A binder for this site on the PD-(D/E)XK motif protein from Pseudomonas lundensis has to cover an exposed strip of aliphatic and aromatic side chains while accommodating the charged groups along its edges. Burying the strip is favorable, but any polar group buried with it needs a partner to replace the water it loses.

The target sequence is: MSTKLGAIQLHALTKKREVIAGFLSRVRLWQAFFEKQGDDGLSEEAQRGLYGELRFLKDHAFASAHNLETAVLSWTGPRSRQHDFQFGHAAVEIKTSTSKQHQKLQIASEQQLDETTVGKLYLYYLSVALIESGSDNLPSLVDDIRASLSLHTGALSEFNNLLIEAGYIDSQRSKYDSTGYSTRESAVFLVEKDFPRIRENEIRAGVGDVKYSISVAQCRNYEIPVSELAVSIKEVC

The starting design is a 75-residue minibinder with three helices: RRREERRRRRERREAMMKLLKKAIALAEKMIRDGGGDEDIRKIIFLLRLLQRLFRDNPAAREFAKELFDMLRALR

Modelled complex:
Amino acid sequence: MSTKLGAIQLHALTKKREVIAGFLSRVRLWQAFFEKQGDDGLSEEAQRGLYGELRFLKDHAFASAHNLETAVLSWTGPRSRQHDFQFGHAAVEIKTSTSKQHQKLQIASEQQLDETTVGKLYLYYLSVALIESGSDNLPSLVDDIRASLSLHTGALSEFNNLLIEAGYIDSQRSKYDSTGYSTRESAVFLVEKDFPRIRENEIRAGVGDVKYSISVAQCRNYEIPVSELAVSIKEVC
Amino acid sequence: RRREERRRRRERREAMMKLLKKAIALAEKMIRDGGGDEDIRKIIFLLRLLQRLFRDNPAAREFAKELFDMLRALR
């Protein structure tokens, strides 16, 4: 009798705690959303960045993974200040550009290209052309990824949460579907040695938040086959 | 005019973030210490205030409705 009443009360408290934990998780997702987004949706630069991250997720993380749930969780860009993807001790930074000539990549901090915090650091370069009303656009890529996850309900749920944290919601699709993308080229660079970059240990104490650009031409000396990146993905996913 | 509009948008965003931080802090306290009806009422008040102040923001309306519906499960 008393043991049954104690079990009923413990179950009710556990249920209440679970509801509040779920609530907290959702508030944090929306806090991240509003941090990323103004009143009018994602900026053009943010849209291109998200497209590049999702293009990499579909074309490389999913293509190489044994487990799509782990592949979705490797997409750390929405939650991390350091890298867009994390595969165990390997990380990937995604840079998407529309430039045809004199290509430069914008680096947002002295930490983005610093490999001392990971075992290997890759830079995935994606050059795109903008296609007015092109069928390959940010919303269609989101839907393509969801289709790939349709039989993986846990992974699909995690992906949808990551989209919110990245500043993307379905009710704003019409803000993005008139801008299509066509890939001009992609390349994988291994960030090592004399790779063009600024690292934290090269900066005077007390200086930070360094933003700079690097030449794609100078990065070409560090280009590796995409198959080497695929190995790093397969080892974890 | 544009300067005034940008200032208003910044102030509204700051108000939104303050409300979200308060809701997070209350939820964290409830998880840590166990919460009562007073804590839930405070969160509901914050969500209703958010709904009123940001009714012209479709994303904020969607978010507030989702969160409010989750708290109804505690009834």

Binder helices 1 and 3 lie along a helical stretch of the target from K16 to E35, and helix 2 reaches in to target F23. All structures here are predictions, and every outcome comes from computed assessment of the modelled interface, with nothing measured. Each variant is built on the running best and compared with it. Substitutions always refer to the binder.

## Variant 1: R13Y

R13, in helix 1, hydrogen-bonds to the backbone of target F34 and E35. With tyrosine in its place, the design underperforms the start in silico.

Y13 rests against target F34 without those hydrogen bonds, and the salt bridge from binder R9 to target D39 disappears. Binder M16 and N57 gain contacts with the target's aromatic rings. Tyrosine may be an awkward fit at this end of the site, but the contacts do not establish a cause.

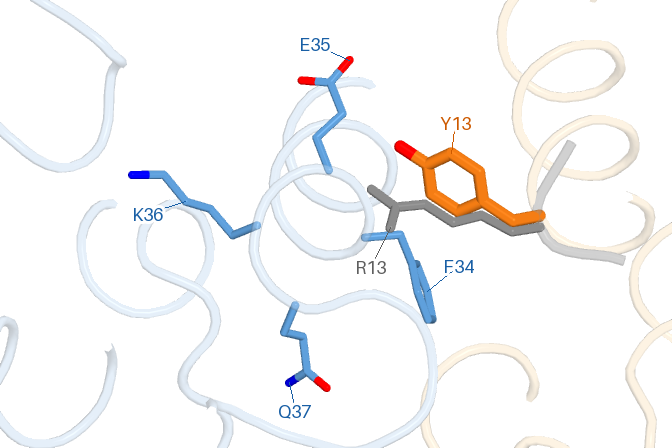
R13Y beside target F34, E35, K36 and Q37, with the old side chain in gray, the new one in orange and target residues in blue. Dashes in these pictures mark polar contacts in a single prediction; the text goes by what most predictions agree on, which may be fewer bonds.

## Variant 2: L20A and L74F

L20, in helix 1, touches target Q31, while L74, at the end of helix 3, lies against target K16, V19 and I20. Changing both gives a variant that underperforms in silico by a wide margin.

A20 only grazes target V27 and Q31, and F74 keeps the leucine's partners. Alanine may leave a gap, or the rigid phenyl ring may fit poorly. Because the changes come together, neither can be singled out.

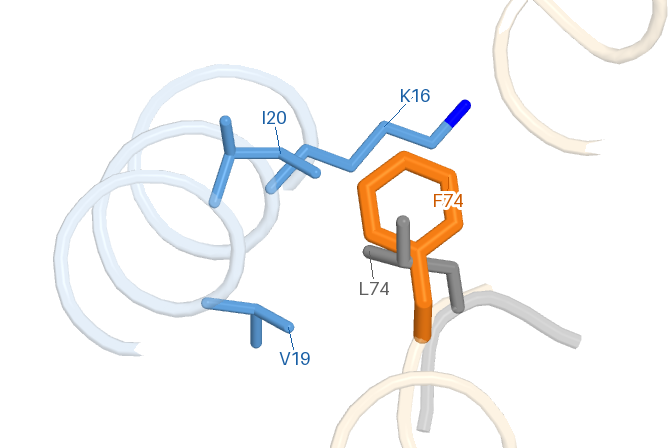
L74F with target K16, V19 and I20.

## Variant 3: I31Y

I31, near the end of helix 1, sets its side chain against target I20, A21 and L24, and its backbone hydrogen-bonds to target R17. The tyrosine variant performs about as well as the running best in silico and is not kept.

Y31 retains the hydrogen bond and exchanges contact with target L24 for contact with R17. Binder G34 gains a backbone hydrogen bond to target K16, while binder L74 loses target I20. In this background, gains and losses may roughly cancel.

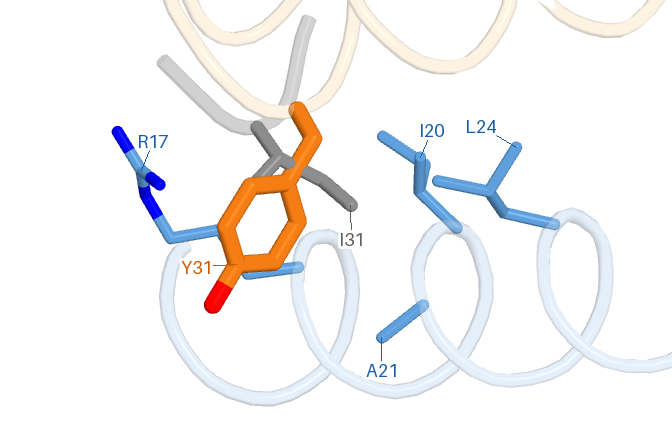
I31Y with target R17, I20, A21 and L24.

## Variant 4: L74I

This substitution moves the branch point of the side chain that meets target K16, V19 and I20. In silico, the result is essentially a tie, and leucine stays.

I74 reaches the same residues, suggesting that either aliphatic shape serves here. The bridge from binder R9 to target D39 is lost again, this time at no evident cost, so it is a weak explanation for variant 1.

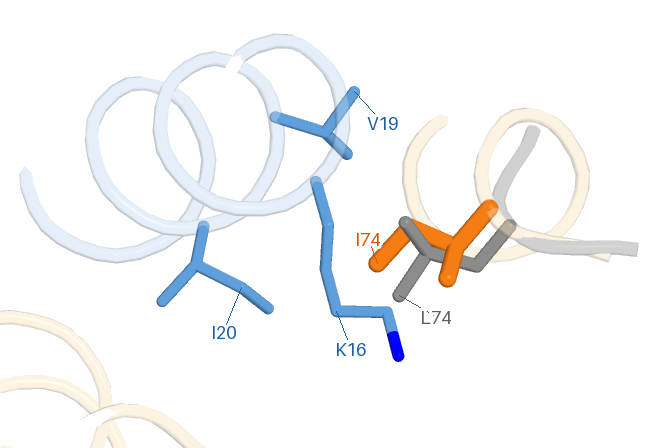
L74I with target K16, V19 and I20.

## Variant 5: I43A

I43 extends from helix 2 to the ring of target F23. Trimming it to alanine leaves performance in silico about unchanged, and the starting design remains the running best.

A43 hardly reaches the ring. Binder A27, L47, L67, M70 and L71 also surround target F23 in the starting design, which may make this one contact dispensable.

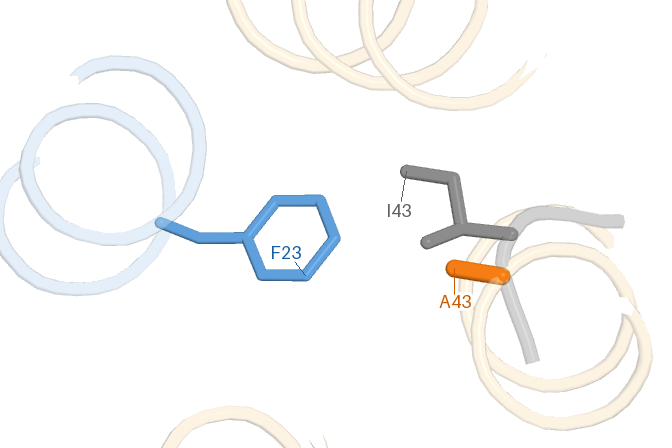
I43A next to target F23.

## Variant 6: R13H and L67A

R13 supplies the hydrogen bonds to the backbone of target F34 and E35, and L67, in helix 3, contacts target F23, R26 and V27. The double variant outperforms the start in silico and becomes the running best, carrying both substitutions forward.

Both new residues touch the target only lightly, H13 at F34, E35 and Q37, and A67 at F23. Meanwhile binder M17 gains target F34, and binder F63 gains target V27. Smaller side chains may let their neighbors settle closer, although the credit cannot be divided. The arginine's hydrogen bonds are evidently not required in this combination.

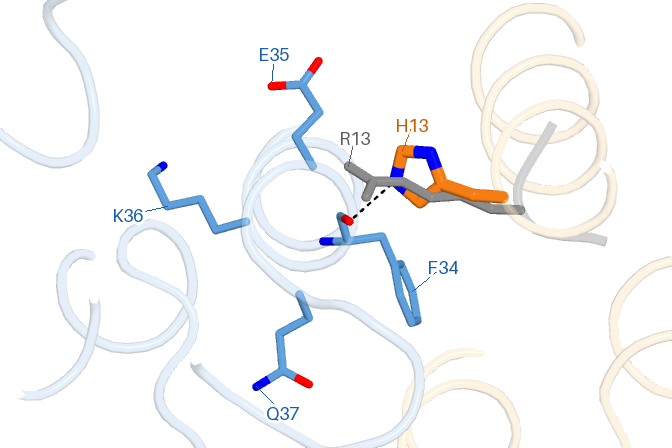
R13H with target F34, E35, K36 and Q37.

## Variant 7: I31S and F63L

I31 covers target I20, A21 and L24, and F63, in helix 3, now lies against target V27 and W30. Replacing them with serine and leucine makes the design underperform the running best severely in silico.

S31 keeps the backbone hydrogen bond to target R17 but none of the hydrophobic contacts, and L63 retains only target W30. Reduced nonpolar burial is a likely reason, with either site or both responsible.

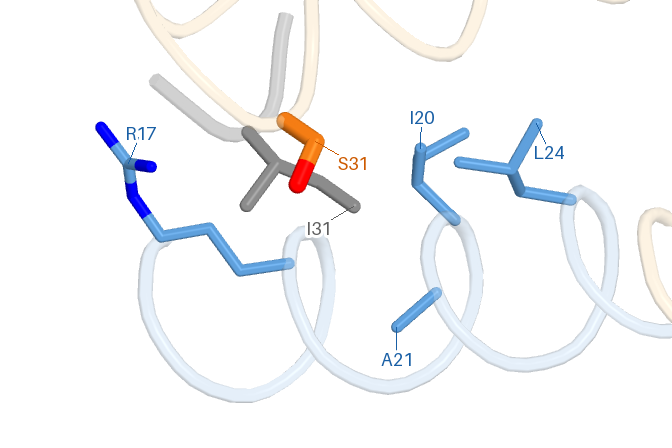
I31S with target R17, I20, A21 and L24.

## Variant 8: E66D

E66, in helix 3, forms a salt bridge with target R26 and a hydrogen bond with target W30. Aspartate, one methylene shorter, outperforms it in silico, so E66D joins R13H and L67A in the running best.

D66 preserves both polar interactions and also nestles against target R26. One turn away, binder E62 gains contact with target I169 and a hydrogen bond to the backbone of target D170. The shorter acid plausibly satisfies the same partners with less flexibility to give up, while letting helix 3 engage the neighboring target loop.

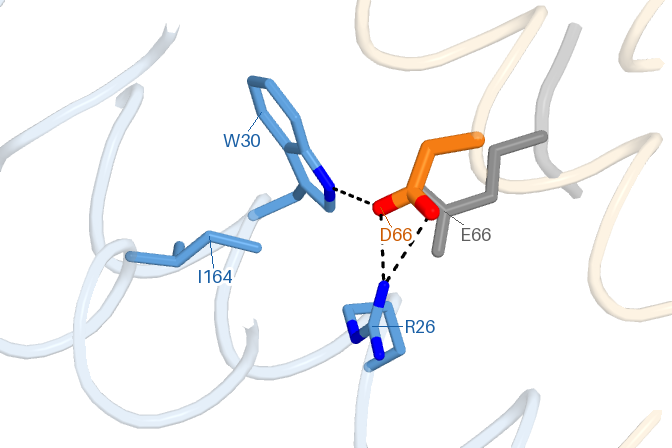
E66D with target R26, W30 and I164.

## Variant 9: R9K

In the running best, R9 in helix 1 has no persistent contact with the target. Lysine there roughly matches arginine in silico and is not adopted.

K9 does form a salt bridge with target D39. Ion pairs at an interface's edge often add little because water competes for both charges, which would fit this bridge coming and going with little effect.

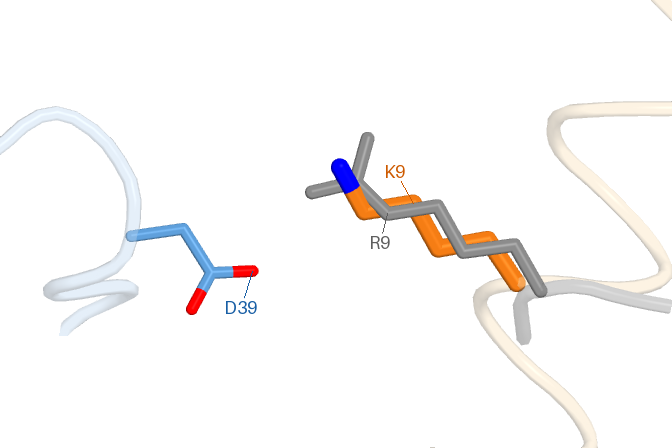
R9K near target D39.

## Variant 10: L20I and F54N

L20 now contacts target F34, whereas F54, in helix 2, has no lasting partner on the target. Together the substitutions make no clear difference in silico, and neither is retained.

I20 of the binder touches target Q31 as well as F34, and N54 stays out of the interface. A similarly sized aliphatic residue seems acceptable at position 20, though offsetting effects cannot be excluded.

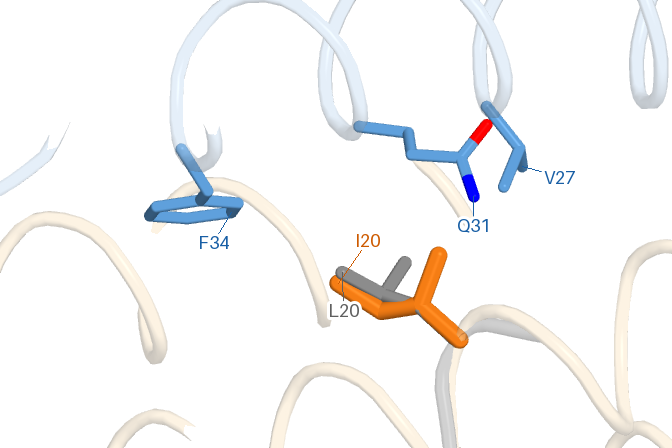
L20I with target V27, Q31 and F34.

## Variant 11: I31Y and A73G

I31 still sits against target I20, A21 and L24, and A73, late in helix 3, just brushes target V19. This pair underperforms the running best in silico.

Y31 again trades target L24 for R17, while G73 remains in slight contact with target V19. Binder G34 and N57 gain hydrogen bonds to target K16 and D39, respectively. The tyrosine's fit or glycine's low helix propensity could be at fault, and this variant alone cannot say which.

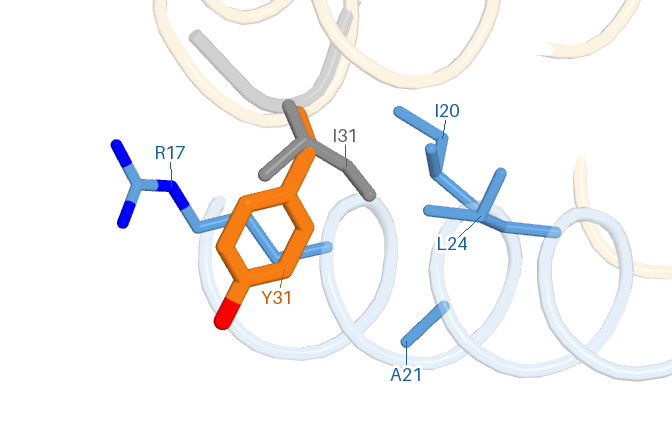
I31Y, made together with A73G, with target R17, I20, A21 and L24.

## Variant 12: I31Y

Here tyrosine alone replaces the isoleucine that contacts target I20, A21 and L24, in the design carrying H13, D66 and A67. It underperforms heavily in silico.

Y31 has the same partners as before, but other contacts vanish: binder I24 with target L24, binder M17 with target Q31, and binder E62 with target I169. Perhaps the revised interface cannot take the large ring without shifting. The substitution was neutral in variant 3, so its predicted effect depends on the background, and A73G is not needed to explain the loss in variant 11.

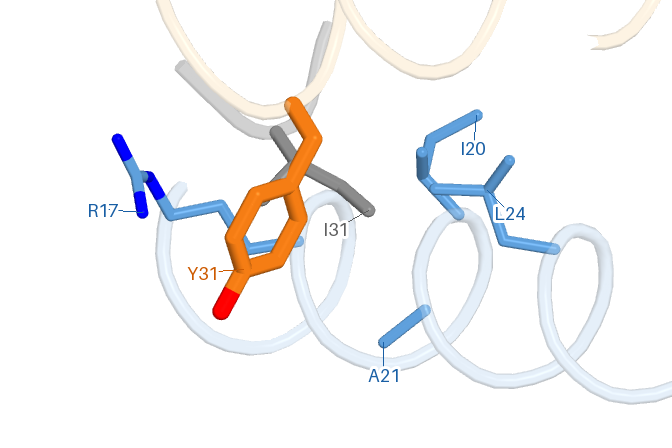
I31Y on its own, with target R17, I20, A21 and L24.

## Variant 13: G35F

G35, in the loop after helix 1, makes a backbone hydrogen bond to target K16. In silico, the phenylalanine variant greatly underperforms the running best.

F35 lies against target K16, R17 and I20, but the hydrogen bond is gone. At the far end of the interface, binder E62 loses close contact with target W30, D170 and S171. Glycine permits backbone angles that other residues resist, so the substitution may distort the turn and reposition the binder.

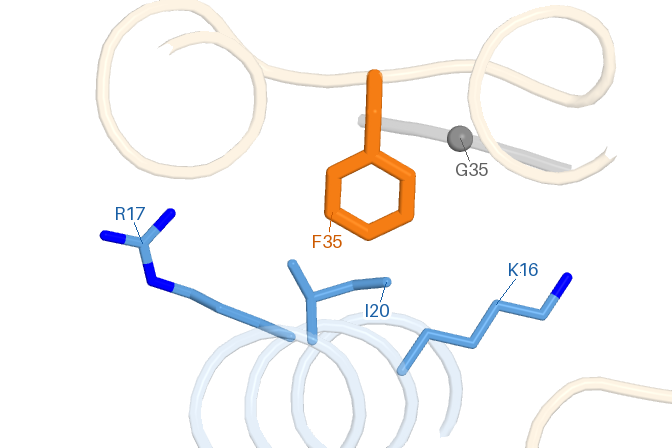
G35F with target K16, R17 and I20.

## Variant 14: E62N

E62, in helix 3, touches target W30 and the target loop I169 to S171. It hydrogen-bonds to the backbone of D170 and S171 and to the S171 side chain, though it sits near the like charge of D170. With neutral asparagine here, the design underperforms in silico.

N62 keeps only the contact with target W30 and the hydrogen bond to S171. The shorter side chain probably cannot reach the loop's backbone, and that loss appears to outweigh any relief from charge repulsion.

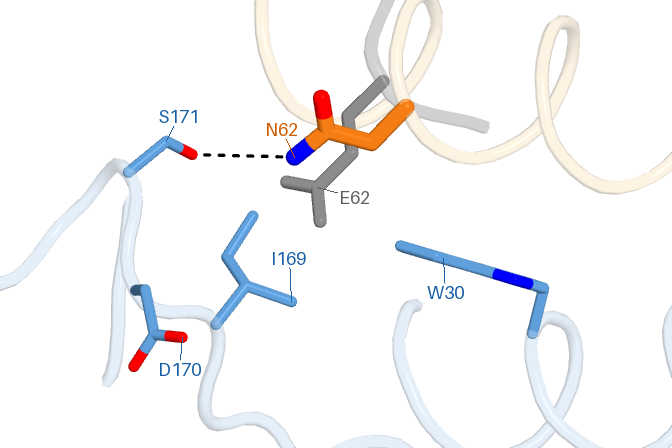
E62N with target W30, I169, D170 and S171.

## Variant 15: I24L and F63P

Binder I24, in helix 1, meets target L24, V27 and Q31, while F63 spans target V27, W30 and F34. The variant with both substitutions underperforms by a large margin in silico.

The new leucine exchanges target Q31 for R28, and P63 exchanges target V27 for F33. Proline lacks the amide hydrogen needed for helical hydrogen bonding, making it the likelier culprit, but its effect is not isolated.

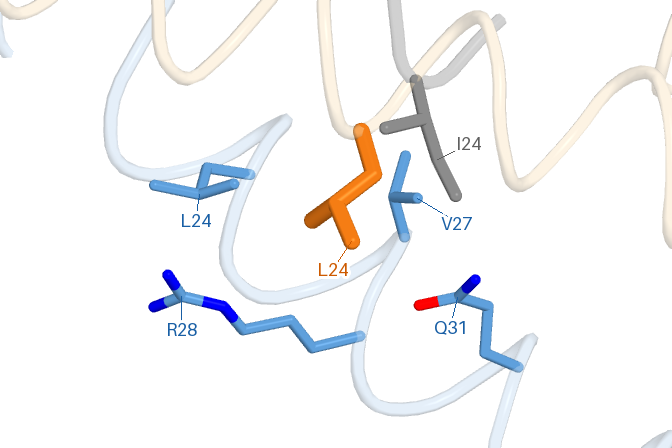
I24L with target L24, V27, R28 and Q31.

## Variant 16: D66I

D66 rests against target R26, forms a salt bridge with it and hydrogen-bonds to target W30. Isoleucine in this position underperforms sharply in silico and is not kept.

I66 still touches target R26 but can make neither polar interaction, and binder E62 loses contact with target W30 and S171. New contacts from binder M16, L20 and L50 to target W30 do not compensate. Since both glutamate and aspartate supply those polar interactions, the missing carboxylate is the likely cause.

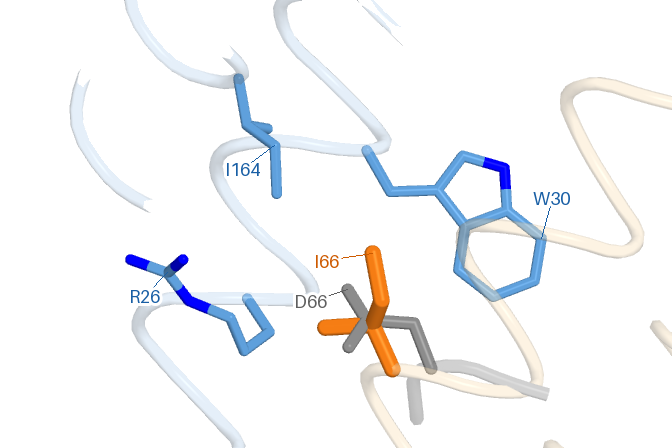
D66I with target R26, W30 and I164.

## What the target asks of a binder

The best design overall is variant 8, carrying R13H, E66D and L67A. It outperforms the start in silico, and its interface is predicted with confidence.

Its sequence is: RRREERRRRRERHEAMMKLLKKAIALAEKMIRDGGGDEDIRKIIFLLRLLQRLFRDNPAAREFAKDAFDMLRALR

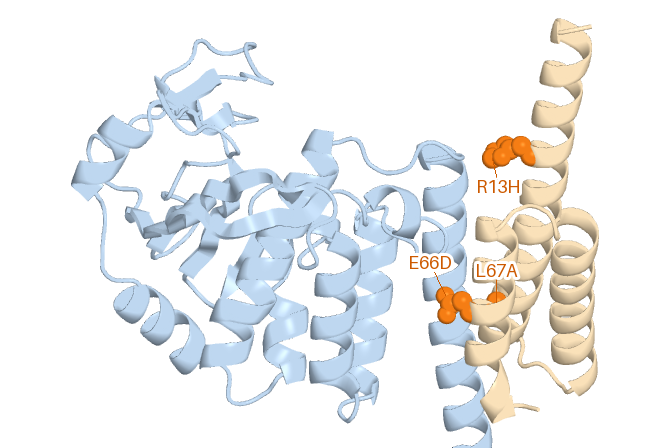
The final complex, with the target in pale blue, the binder in pale orange and the side chains that differ from the start as orange spheres.

The predictions favor continuous nonpolar cover over target I20, F23, L24, V27, W30 and F34. On the binder, that means isoleucine at 31, medium aliphatic residues at 20 and 74, and probably I24 and F63, although these last two were changed only in pairs. M17, A27, M30, L47, M70 and L71 complete the modelled surface but are untested. More bulk is not always favored: alanine is tolerated at 43, and the smaller H13 and A67 do well together.

The clearest polar preferences lie in helix 3: a carboxylate at 66, preferably aspartate, for target R26 and W30, and glutamate at 62 to reach the D170 and S171 backbone. Glycine is favored at 35, where its backbone meets target K16, while a salt bridge to target D39 appears optional.

The predictions argue against tyrosine at 13, large rings at 31 and 35 in the final background, and removing either acid at 62 or 66. Paired substitutions also counsel caution about shrinking 20, 31 or 63, enlarging 74, or placing proline within helix 3.